Researcher: How does a binder grip a surface where exposed backbone and glycines, which offer no side chain, lie among hydrophobic and charged groups? That is the problem at this site on a YopX protein domain-containing protein from Flavobacteriaceae.

The target is: MINEIKFKAKHLFTKEWVYGYFVKYPDGSGSIFLVDQYDSFPVDPNTVCQSTLEYDKNYKELFIGDMINDFGGGISYENEVTGEWEVRGDNTRIGIIVFEEGRTCIKTKEMSYSYNLSNASKLCDMEYIGNIYDE

The starting 79-residue minibinder is: DPDEWKEVKNPEGPLTQKEIEQIVDALMEIIESGAVNAFIQISKKGTILIGKEKFKDEEDLEKFVKIVNEILEEVAKAN

The two are predicted to dock like this:
């Protein structure tokens, strides 16, 4: 199956995200060609982000360089008196989606390593909050 | 789901509320330092489940499992 959206980049003049197929020209400039349209737009080639084919909890497609809230973690334990489960800790981290060691990963400042995006990816586990190229 | 969780059992069996709190306090220190990011479940029957999804690989998971066992040992000595 071929996905319709492969890249995004900042429009050269409006600075808005443009989505489609990226072409870099010999002079170093770049364009994104829109899916199912005859149009293309000039983009800043230094802001090109490739799709990960993963989606956040709101079904937003995620790209390399995207920043996320990675929800999850902490400790749940049984309360002896009530018999109910209690939760301690909030492991929510701000992560950056990167390509490392041949795979798509989440990198956070709190941890010394990155972890596999697809293993961490659940619809309720991540929320898009921006991208490293946003001003 | 056993493929998503690593199980560690307290050798002494069931855990008292005091022991659970001691284990939680020790694990929270590690989590707050940023050394580990994981979902952990602790039952009073002495079963500790460690979510695998945010570990780099099996080697890093097993390093943390060793730390959990050390905490269980220290808690047993204290009580």
């Amino acid at each position: 199956m071929i996905n319709e959206i492969k890249f995004k980049a900042k429009h050269l003049f409006t600075k808005e995200w443009v989505y489609g197929y990226f072409v870099k020209y010999p002079d170093g400039s770049g364009s994104i060609f829109l899916v199912d349209q005859y149009d293309s737009f000039p983009v800043d080639p230094n802001t090109v982000c490739q799709s990960t084919l993963e989606y956040d909890k709101n079904y937003k497609e995620l790209f390399i360089g995207d920043m996320i809230n990675d929800f999850g973690g902490g400790i749940s334990y049984e309360n002896e008196v009530t018999g109910e489960w209690e939760v301690r800790g909030d492991n929510t981290r701000i992560g950056i989606i990167v390509f490392e060691e041949g795979r798509t990963c989440i990198k956070t400042k709190e941890m010394s390593y990155s972890y596999n995006l697809s293993n961490a990816s659940k619809l309720c586990d991540m929320e898009y909050i921006g991208n490293i190229y946003d001003e | 789901d056993p493929d998503e969780w690593k199980e560690v059992k307290n050798p002494e069996g069931p855990l008292t509320q005091k022991e659970i709190e001691q284990i939680v306090d020790a694990l929270m220190e590690i989590i707050e330092s940023g050394a580990v990011n994981a979902f952990i479940q602790i039952s009073k029957k002495g079963t500790i489940l460690i979510g695998k999804e945010k570990f780099k690989d099996e080697e890093d998971l097993e390093k943390f499992v060793k730390i959990v066992n050390e905490i269980l040992e220290e808690v047993a000595k204290a009580n």

Modeller: All structures and outcomes here are predictions, not measurements. The binder pairs its second strand with the target backbone from G74 to E78 and lays its first helix over target I75, Y77 and R88. Each candidate makes substitutions in the incumbent, the best binder so far.

Researcher: Take M28V with K44R. Binder M28, in the first helix, rests on target I75, R88 and G89, while loop residue K44 hydrogen-bonds through its backbone to target E78. True or false: this candidate no longer binds as well as the incumbent.

Modeller: False; it is predicted to bind better, and both substitutions are kept. Valine retains methionine's partners, and arginine forms a salt bridge with target E78. A more compact fit or the charge pairing could be responsible.

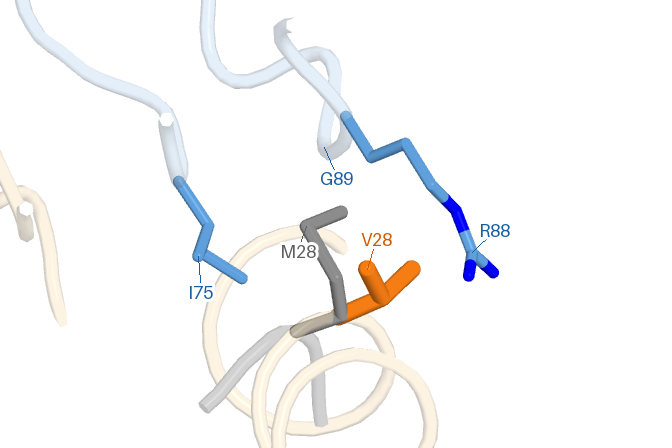
M28V is shown with the old side chain gray, the new one orange, and target I75, R88 and G89 blue. Throughout, dashed lines are the polar contacts of just the one model drawn; some don't hold up in repeat predictions, and the text doesn't count them.

Researcher: Consider A35K, N37M and D60E. In a binder loop, A35 grazes target M111, and N37 hydrogen-bonds to target N91 and touches R93. Binder D60, in the second helix, has no steady partner. Would one anticipate weaker binding?

Modeller: No; better binding is predicted, and this becomes the incumbent. Methionine spreads across target D70, G72, R93, M111 and Y115, glutamate reaches target Y113, and lysine only skims target E110 and M111. The added packing plausibly helps, though no substitution can be credited alone.

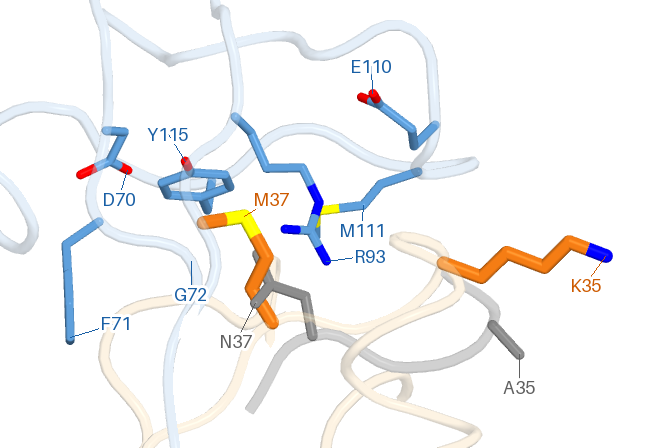
N37M and A35K appear with target D70, G72, R93, E110, M111 and Y115.

Researcher: Binder V28 sits against target I75, R88 and G89. Is binding gained or reduced with the reversal V28M?

Modeller: Greatly reduced, in the prediction, so valine stays. Methionine meets the same residues, so the contacts do not explain it. A compact side chain may simply fit better here.

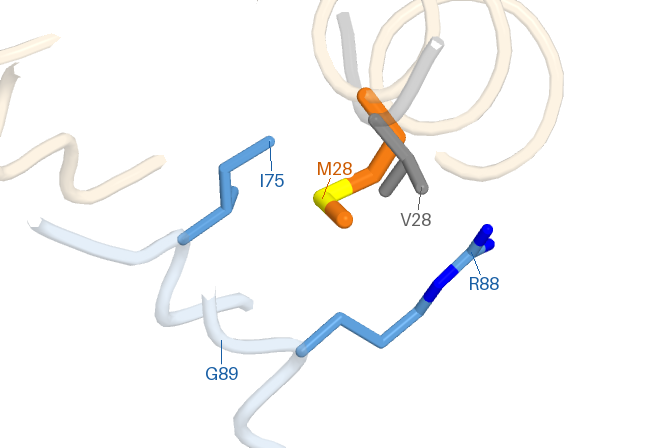
V28M appears with target I75, R88 and G89.

Researcher: Binder loop residue K54 forms a salt bridge with target D70, hydrogen-bonds with F71 and Y113, and lies against Y115. Which direction does affinity move with K54S?

Modeller: Predicted affinity moves sharply downward, and the incumbent stands. No reliable bound arrangement emerges. Serine is perhaps too short to span this part of the target.

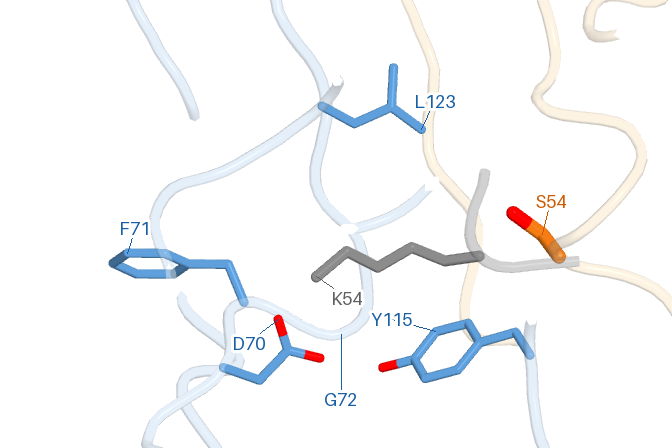
K54S appears with target D70, F71, Y115 and L123.

Researcher: Binder E60 leans on target Y113. Is E60L likely to strengthen binding?

Modeller: No, it is predicted to weaken it greatly, so glutamate remains. Leucine still touches target Y113, leaving the cause unclear. A polar tip may suit this position better than a wholly hydrophobic group.

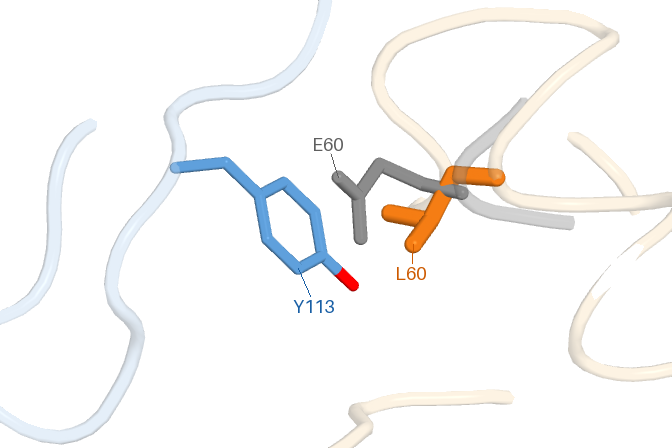
E60L appears beside target Y113.

Researcher: Binder Q41, on the pairing strand, touches target W85. Characterise the effect of Q41K.

Modeller: Neutral: modelled binding is essentially unaltered, and the incumbent stays. Lysine leaves target W85 and just brushes S76, suggesting that the tryptophan contact contributes little.

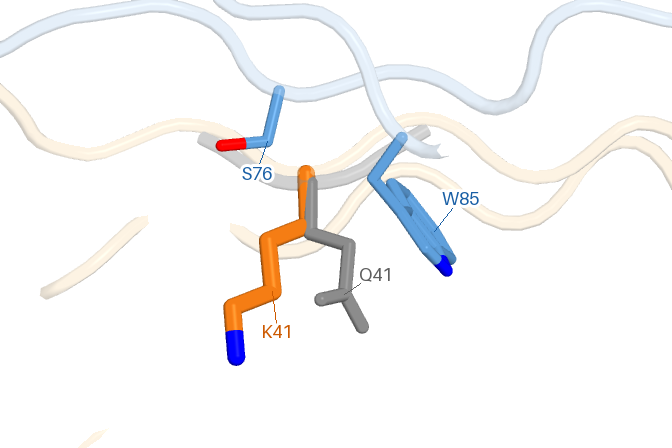
Q41K appears with target S76 and W85.

Researcher: On the same strand, binder F39 nestles against target F71, G73 and L123. True or false: with F39L, binding falls below the incumbent's.

Modeller: True, it is predicted to bind far less well, and is dropped. Of those target partners, leucine keeps only L123. A broad, flat ring probably covers the glycine-rich surface better.

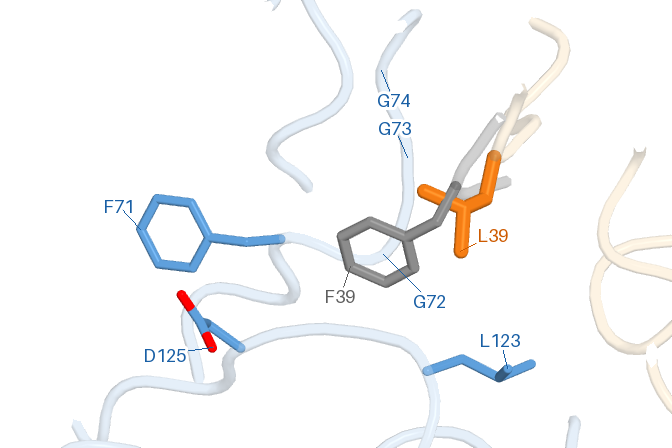
F39L appears with target F71, G73 and L123.

Researcher: Now L27Y, K35R and F55G. Binder L27, in the first helix, contacts target I75. In the loops, binder K35 skims target E110 and M111, and binder F55 skims target Y113 and Y115. Would one anticipate weaker binding?

Modeller: Yes, much weaker binding is predicted, so none is kept. The candidate finds no dependable docking position. Tyrosine might crowd the helix face, or glycine might loosen its loop, but the effects cannot be separated.

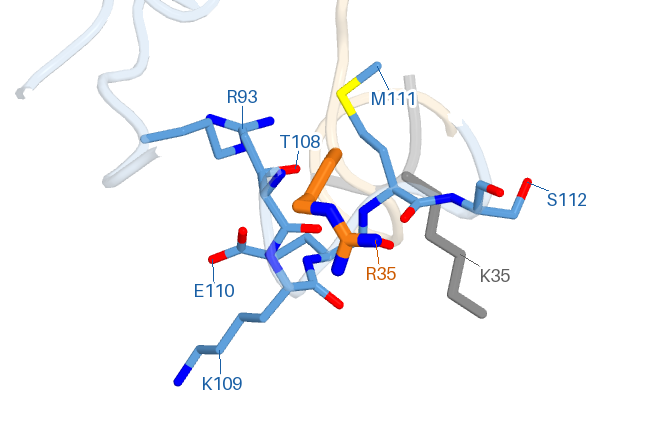
K35R, with the candidate laid onto the earlier design's pose, appears near target R93, E110 and M111.

Researcher: Binder V24, in the first helix, fits among target I75, Y77 and R88, while binder E60 meets target Y113. Is binding gained or reduced with V24F and E60N?

Modeller: Heavily reduced, by prediction, and the incumbent holds. There is no trustworthy complex to inspect. Phenylalanine may overfill valine's space, though losing the glutamate could also matter.

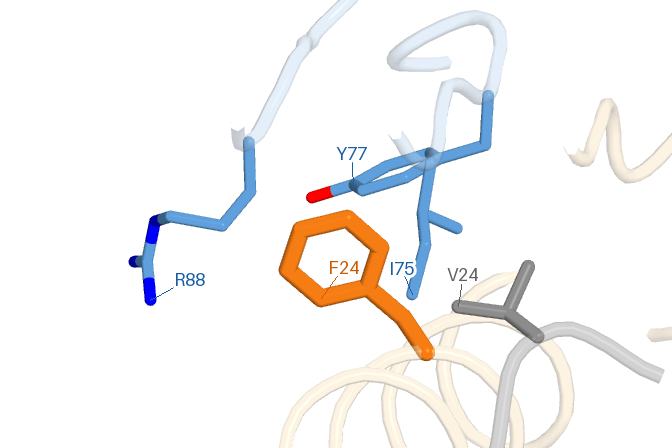
V24F appears with target I75, Y77 and R88.

Researcher: In the incumbent's loops, R44 pairs with target E80, and K56 pairs with target E101 while touching Y113. Which direction does affinity move with R44E and K56N?

Modeller: Steeply downward in the model, so both are discarded. The new glutamate lies near target E78 and E80, where repulsion is plausible. Asparagine hydrogen-bonds to the backbone of target S114 and N116 and touches Y115, but the E101 salt bridge is gone. Either substitution could be costly.

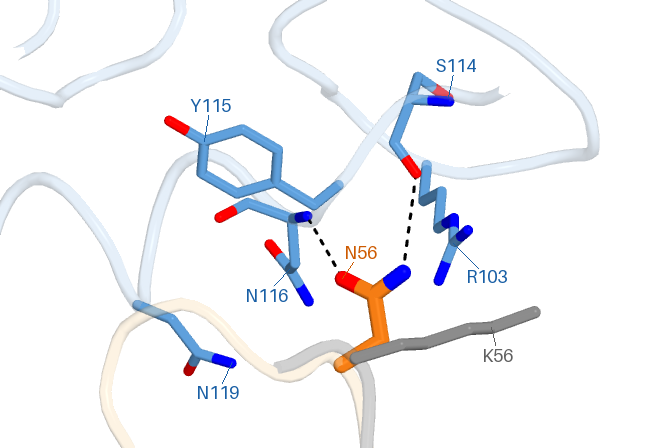
K56N, with the old binder laid onto the new pose, appears near target S114, Y115 and N116.

Researcher: Again starting from binder R44 and its salt bridge to target E80, is R44P likely to strengthen binding?

Modeller: No, it is predicted to be about neutral, and arginine stays. Proline makes only glancing contact with target E78, so a salt bridge here seems dispensable.

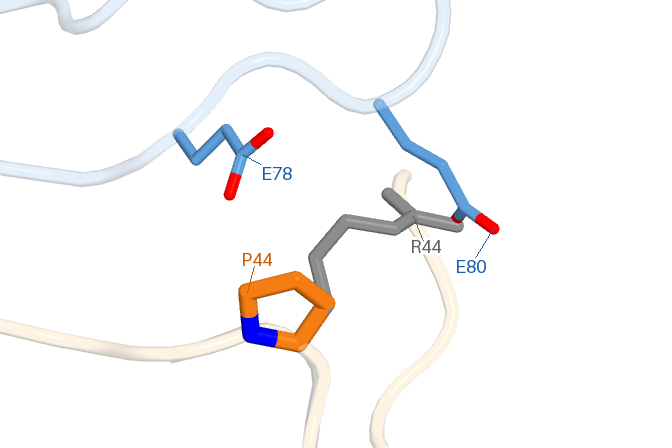
R44P appears with target E78 and E80.

Researcher: Binder A38, just before the strand, pairs backbones with target G74. Binder F39 covers target F71, G73 and L123, and binder K54 engages target D70, F71, Y113 and Y115. Characterise the effect of A38L, F39I and K54V together.

Modeller: Very unfavourable: predicted binding suffers badly, and nothing carries forward. No convincing bound structure results. That fits the earlier losses from smaller side chains at binder positions 39 and 54, without singling out either.

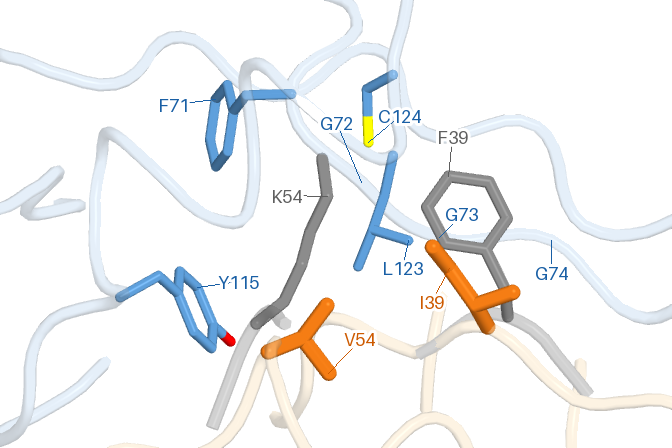
K54V and F39I appear with target F71, G73, Y115 and L123.

Researcher: Take E32H, K54V and K56Q. Binder E32, in the first helix, touches target G89, while the two lysines form salt bridges with target D70 and E101, respectively. True or false: this candidate no longer matches the incumbent.

Modeller: True; computed binding is far weaker, so it is set aside. Its placement on the target is uncertain. Shortening residue 54 or uncharging residue 56 of the binder might contribute, as might the histidine.

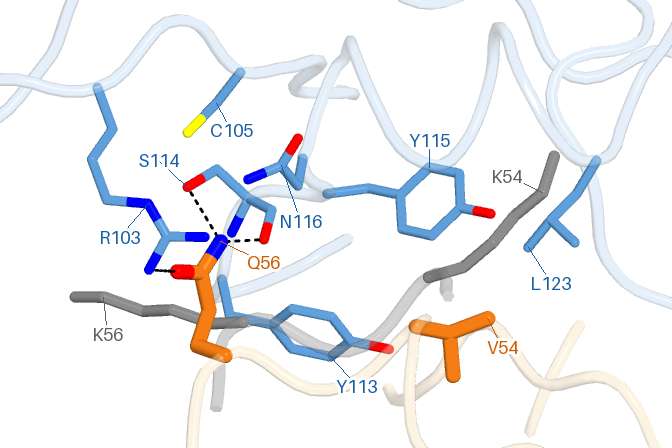
K56Q and K54V appear with target R103, Y113, Y115 and L123.

Researcher: Binder V28 contacts target I75, R88 and G89, and binder E60 contacts target Y113. Would one anticipate weaker binding with V28M and E60D?

Modeller: Yes, far weaker binding is expected, and the incumbent remains. The complex cannot be modelled with confidence. V28M was damaging alone, so this says little about aspartate.

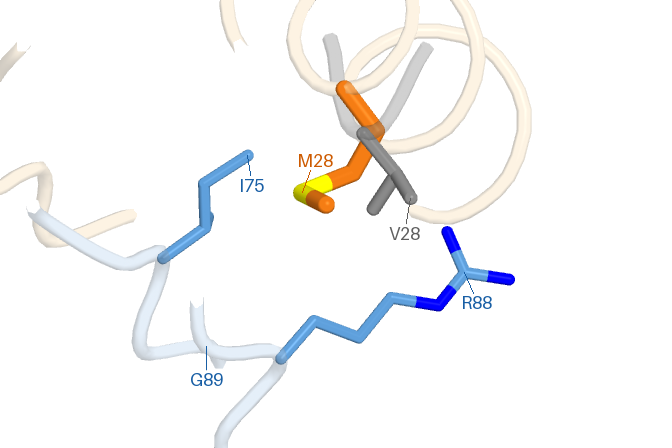
V28M is drawn beside target I75, R88 and G89.

Researcher: Binder Q17, early in the first helix, touches target E80 and hydrogen-bonds to its backbone. Binder A38 pairs with target G74. Is binding gained or reduced with Q17L and A38M?

Modeller: Markedly reduced, the prediction says, so neither is adopted. Leucine still touches target E80 but cannot make that hydrogen bond, while methionine preserves the backbone pairing. Binder K54 also loses its bond to target F71. Lost polar contacts or extra bulk beside the strand could be responsible.

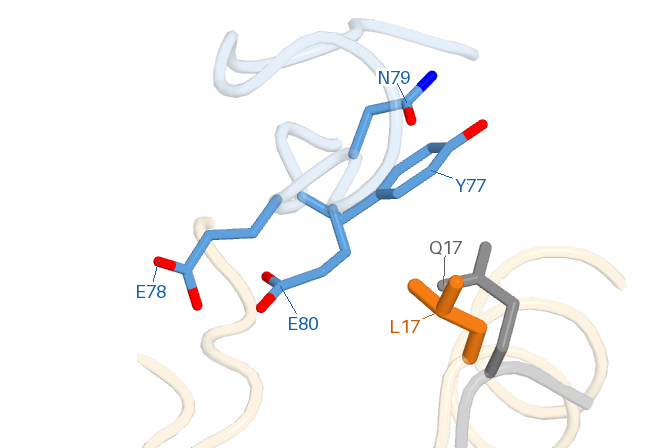
Q17L appears with target Y77, E78, N79 and E80.

Researcher: Binder M37 spans target D70, G72, R93, M111 and Y115. Binder F39 covers target F71, G73 and L123, and binder K56 meets target E101 and Y113. Which direction does affinity move with M37Q, F39L and K56Y?

Modeller: Far downward, as modelled, leaving the incumbent in place. Glutamine keeps target R93 and M111 and hydrogen-bonds to Y115, leucine touches only target G73, and tyrosine hydrogen-bonds with target E101 and R103. F39L may suffice to explain the loss, so the other substitutions are hard to judge.

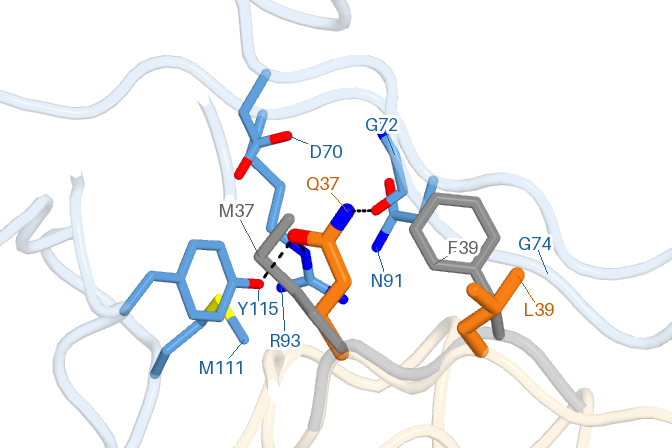
M37Q and F39L appear with target D70, G72, R93, M111 and Y115.

Researcher: Binder I31, in the first helix, hydrogen-bonds through its backbone to target R93, and binder R44 pairs with target E80. Is I31M with R44K likely to strengthen binding?

Modeller: No, the prediction is roughly neutral, and the incumbent is retained. Methionine keeps the backbone bond, and lysine pairs with target E78 instead. These conservative substitutions seem to preserve the local chemistry.

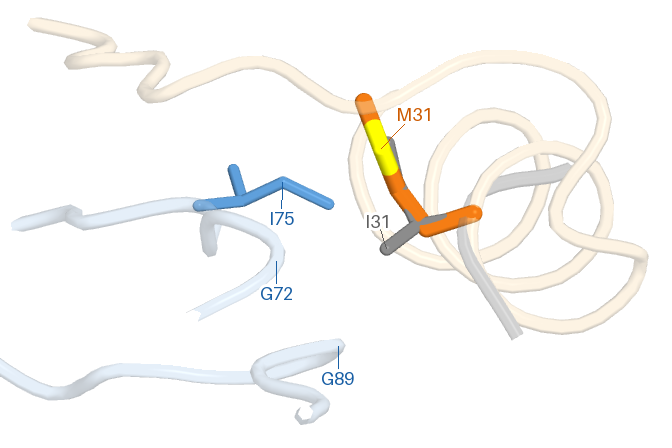
I31M appears with target G72, I75 and G89.

Researcher: Binder K54 has its salt bridge to target D70, hydrogen bonds with F71 and Y113, and contact with Y115. Characterise the effect of K54M.

Modeller: Favourable: predicted binding improves, making this the incumbent. Methionine gives up those polar bonds and settles against target Y115, N119, A120 and L123. Binder F39 also trades target F71 for G72 and C124. Given the result with serine, I infer that this position needs reach more than charge, and that a long nonpolar chain suits the largely hydrophobic patch.

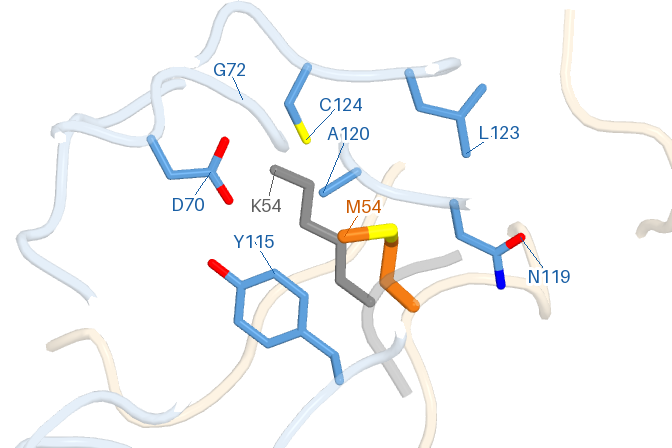
K54M appears with target D70, Y115, N119, A120 and L123.

Researcher: Consider K35R, K56H and E60D. Binder K35 grazes target E110 and M111, binder K56 pairs with target E101, and binder K56 and E60 both touch target Y113. True or false: this candidate binds less well than the incumbent.

Modeller: True, far less well by prediction, so it is not kept. Arginine remains peripheral, aspartate still touches target Y113, and histidine leaves target E101 and Y113 to hydrogen-bond with R103. The lost salt bridge is a plausible cause, but is not isolated.

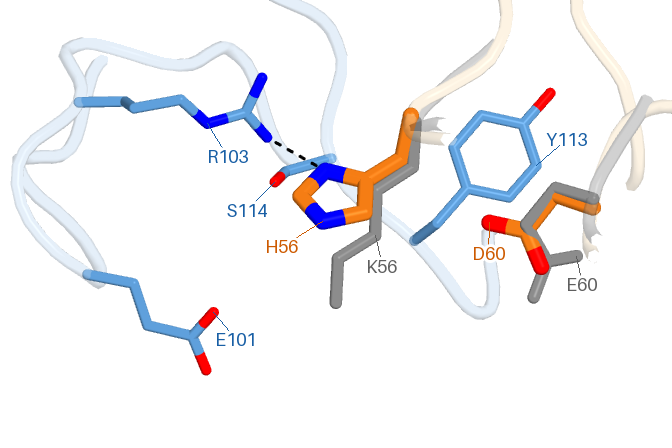
K56H and E60D appear with target E101, R103, Y113 and S114.

Researcher: Which design is best overall?

Modeller: The one carrying M28V, A35K, N37M, K44R, K54M and D60E. Its interface is confidently modelled, and it is predicted to bind far better than the start.

Its sequence is: DPDEWKEVKNPEGPLTQKEIEQIVDALVEIIESGKVMAFIQISRKGTILIGKEMFKDEEELEKFVKIVNEILEEVAKAN

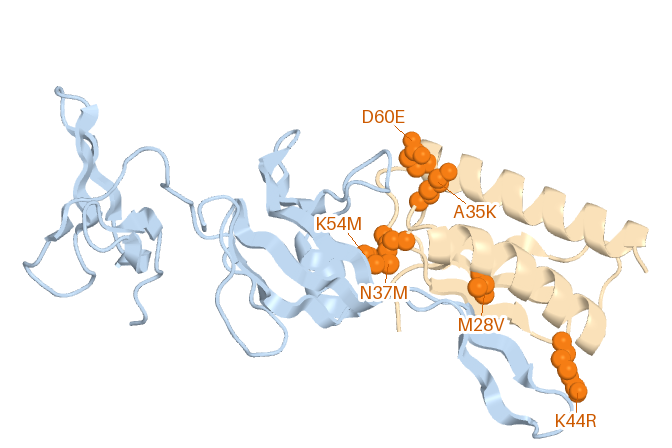
The whole final complex shows the target pale blue, the binder pale orange, and side chains differing from the start as orange spheres.

Researcher: What does this target want from a binder?

Modeller: The predictions favour backbone pairing from binder A38, I40 and I42 to target G74 and S76, beside a helix presenting I20, V24, L27 and I31 to the surface around target I75 and Y77. Single substitutions give the clearest preferences in the binder: compact valine at 28, an aromatic ring at 39, long nonpolar methionine at 54, and glutamate over leucine at 60. Combined substitutions more tentatively support binder Q17, M37 and a positive K56 facing target E101.

Binder positions 31, 41 and 44 tolerate some change. The predictions argue against shrinking 39 or 54 or restoring methionine at 28 and, less certainly, against bulk at 24, 27 or 38 and negative charge at 44 beside target E78 and E80.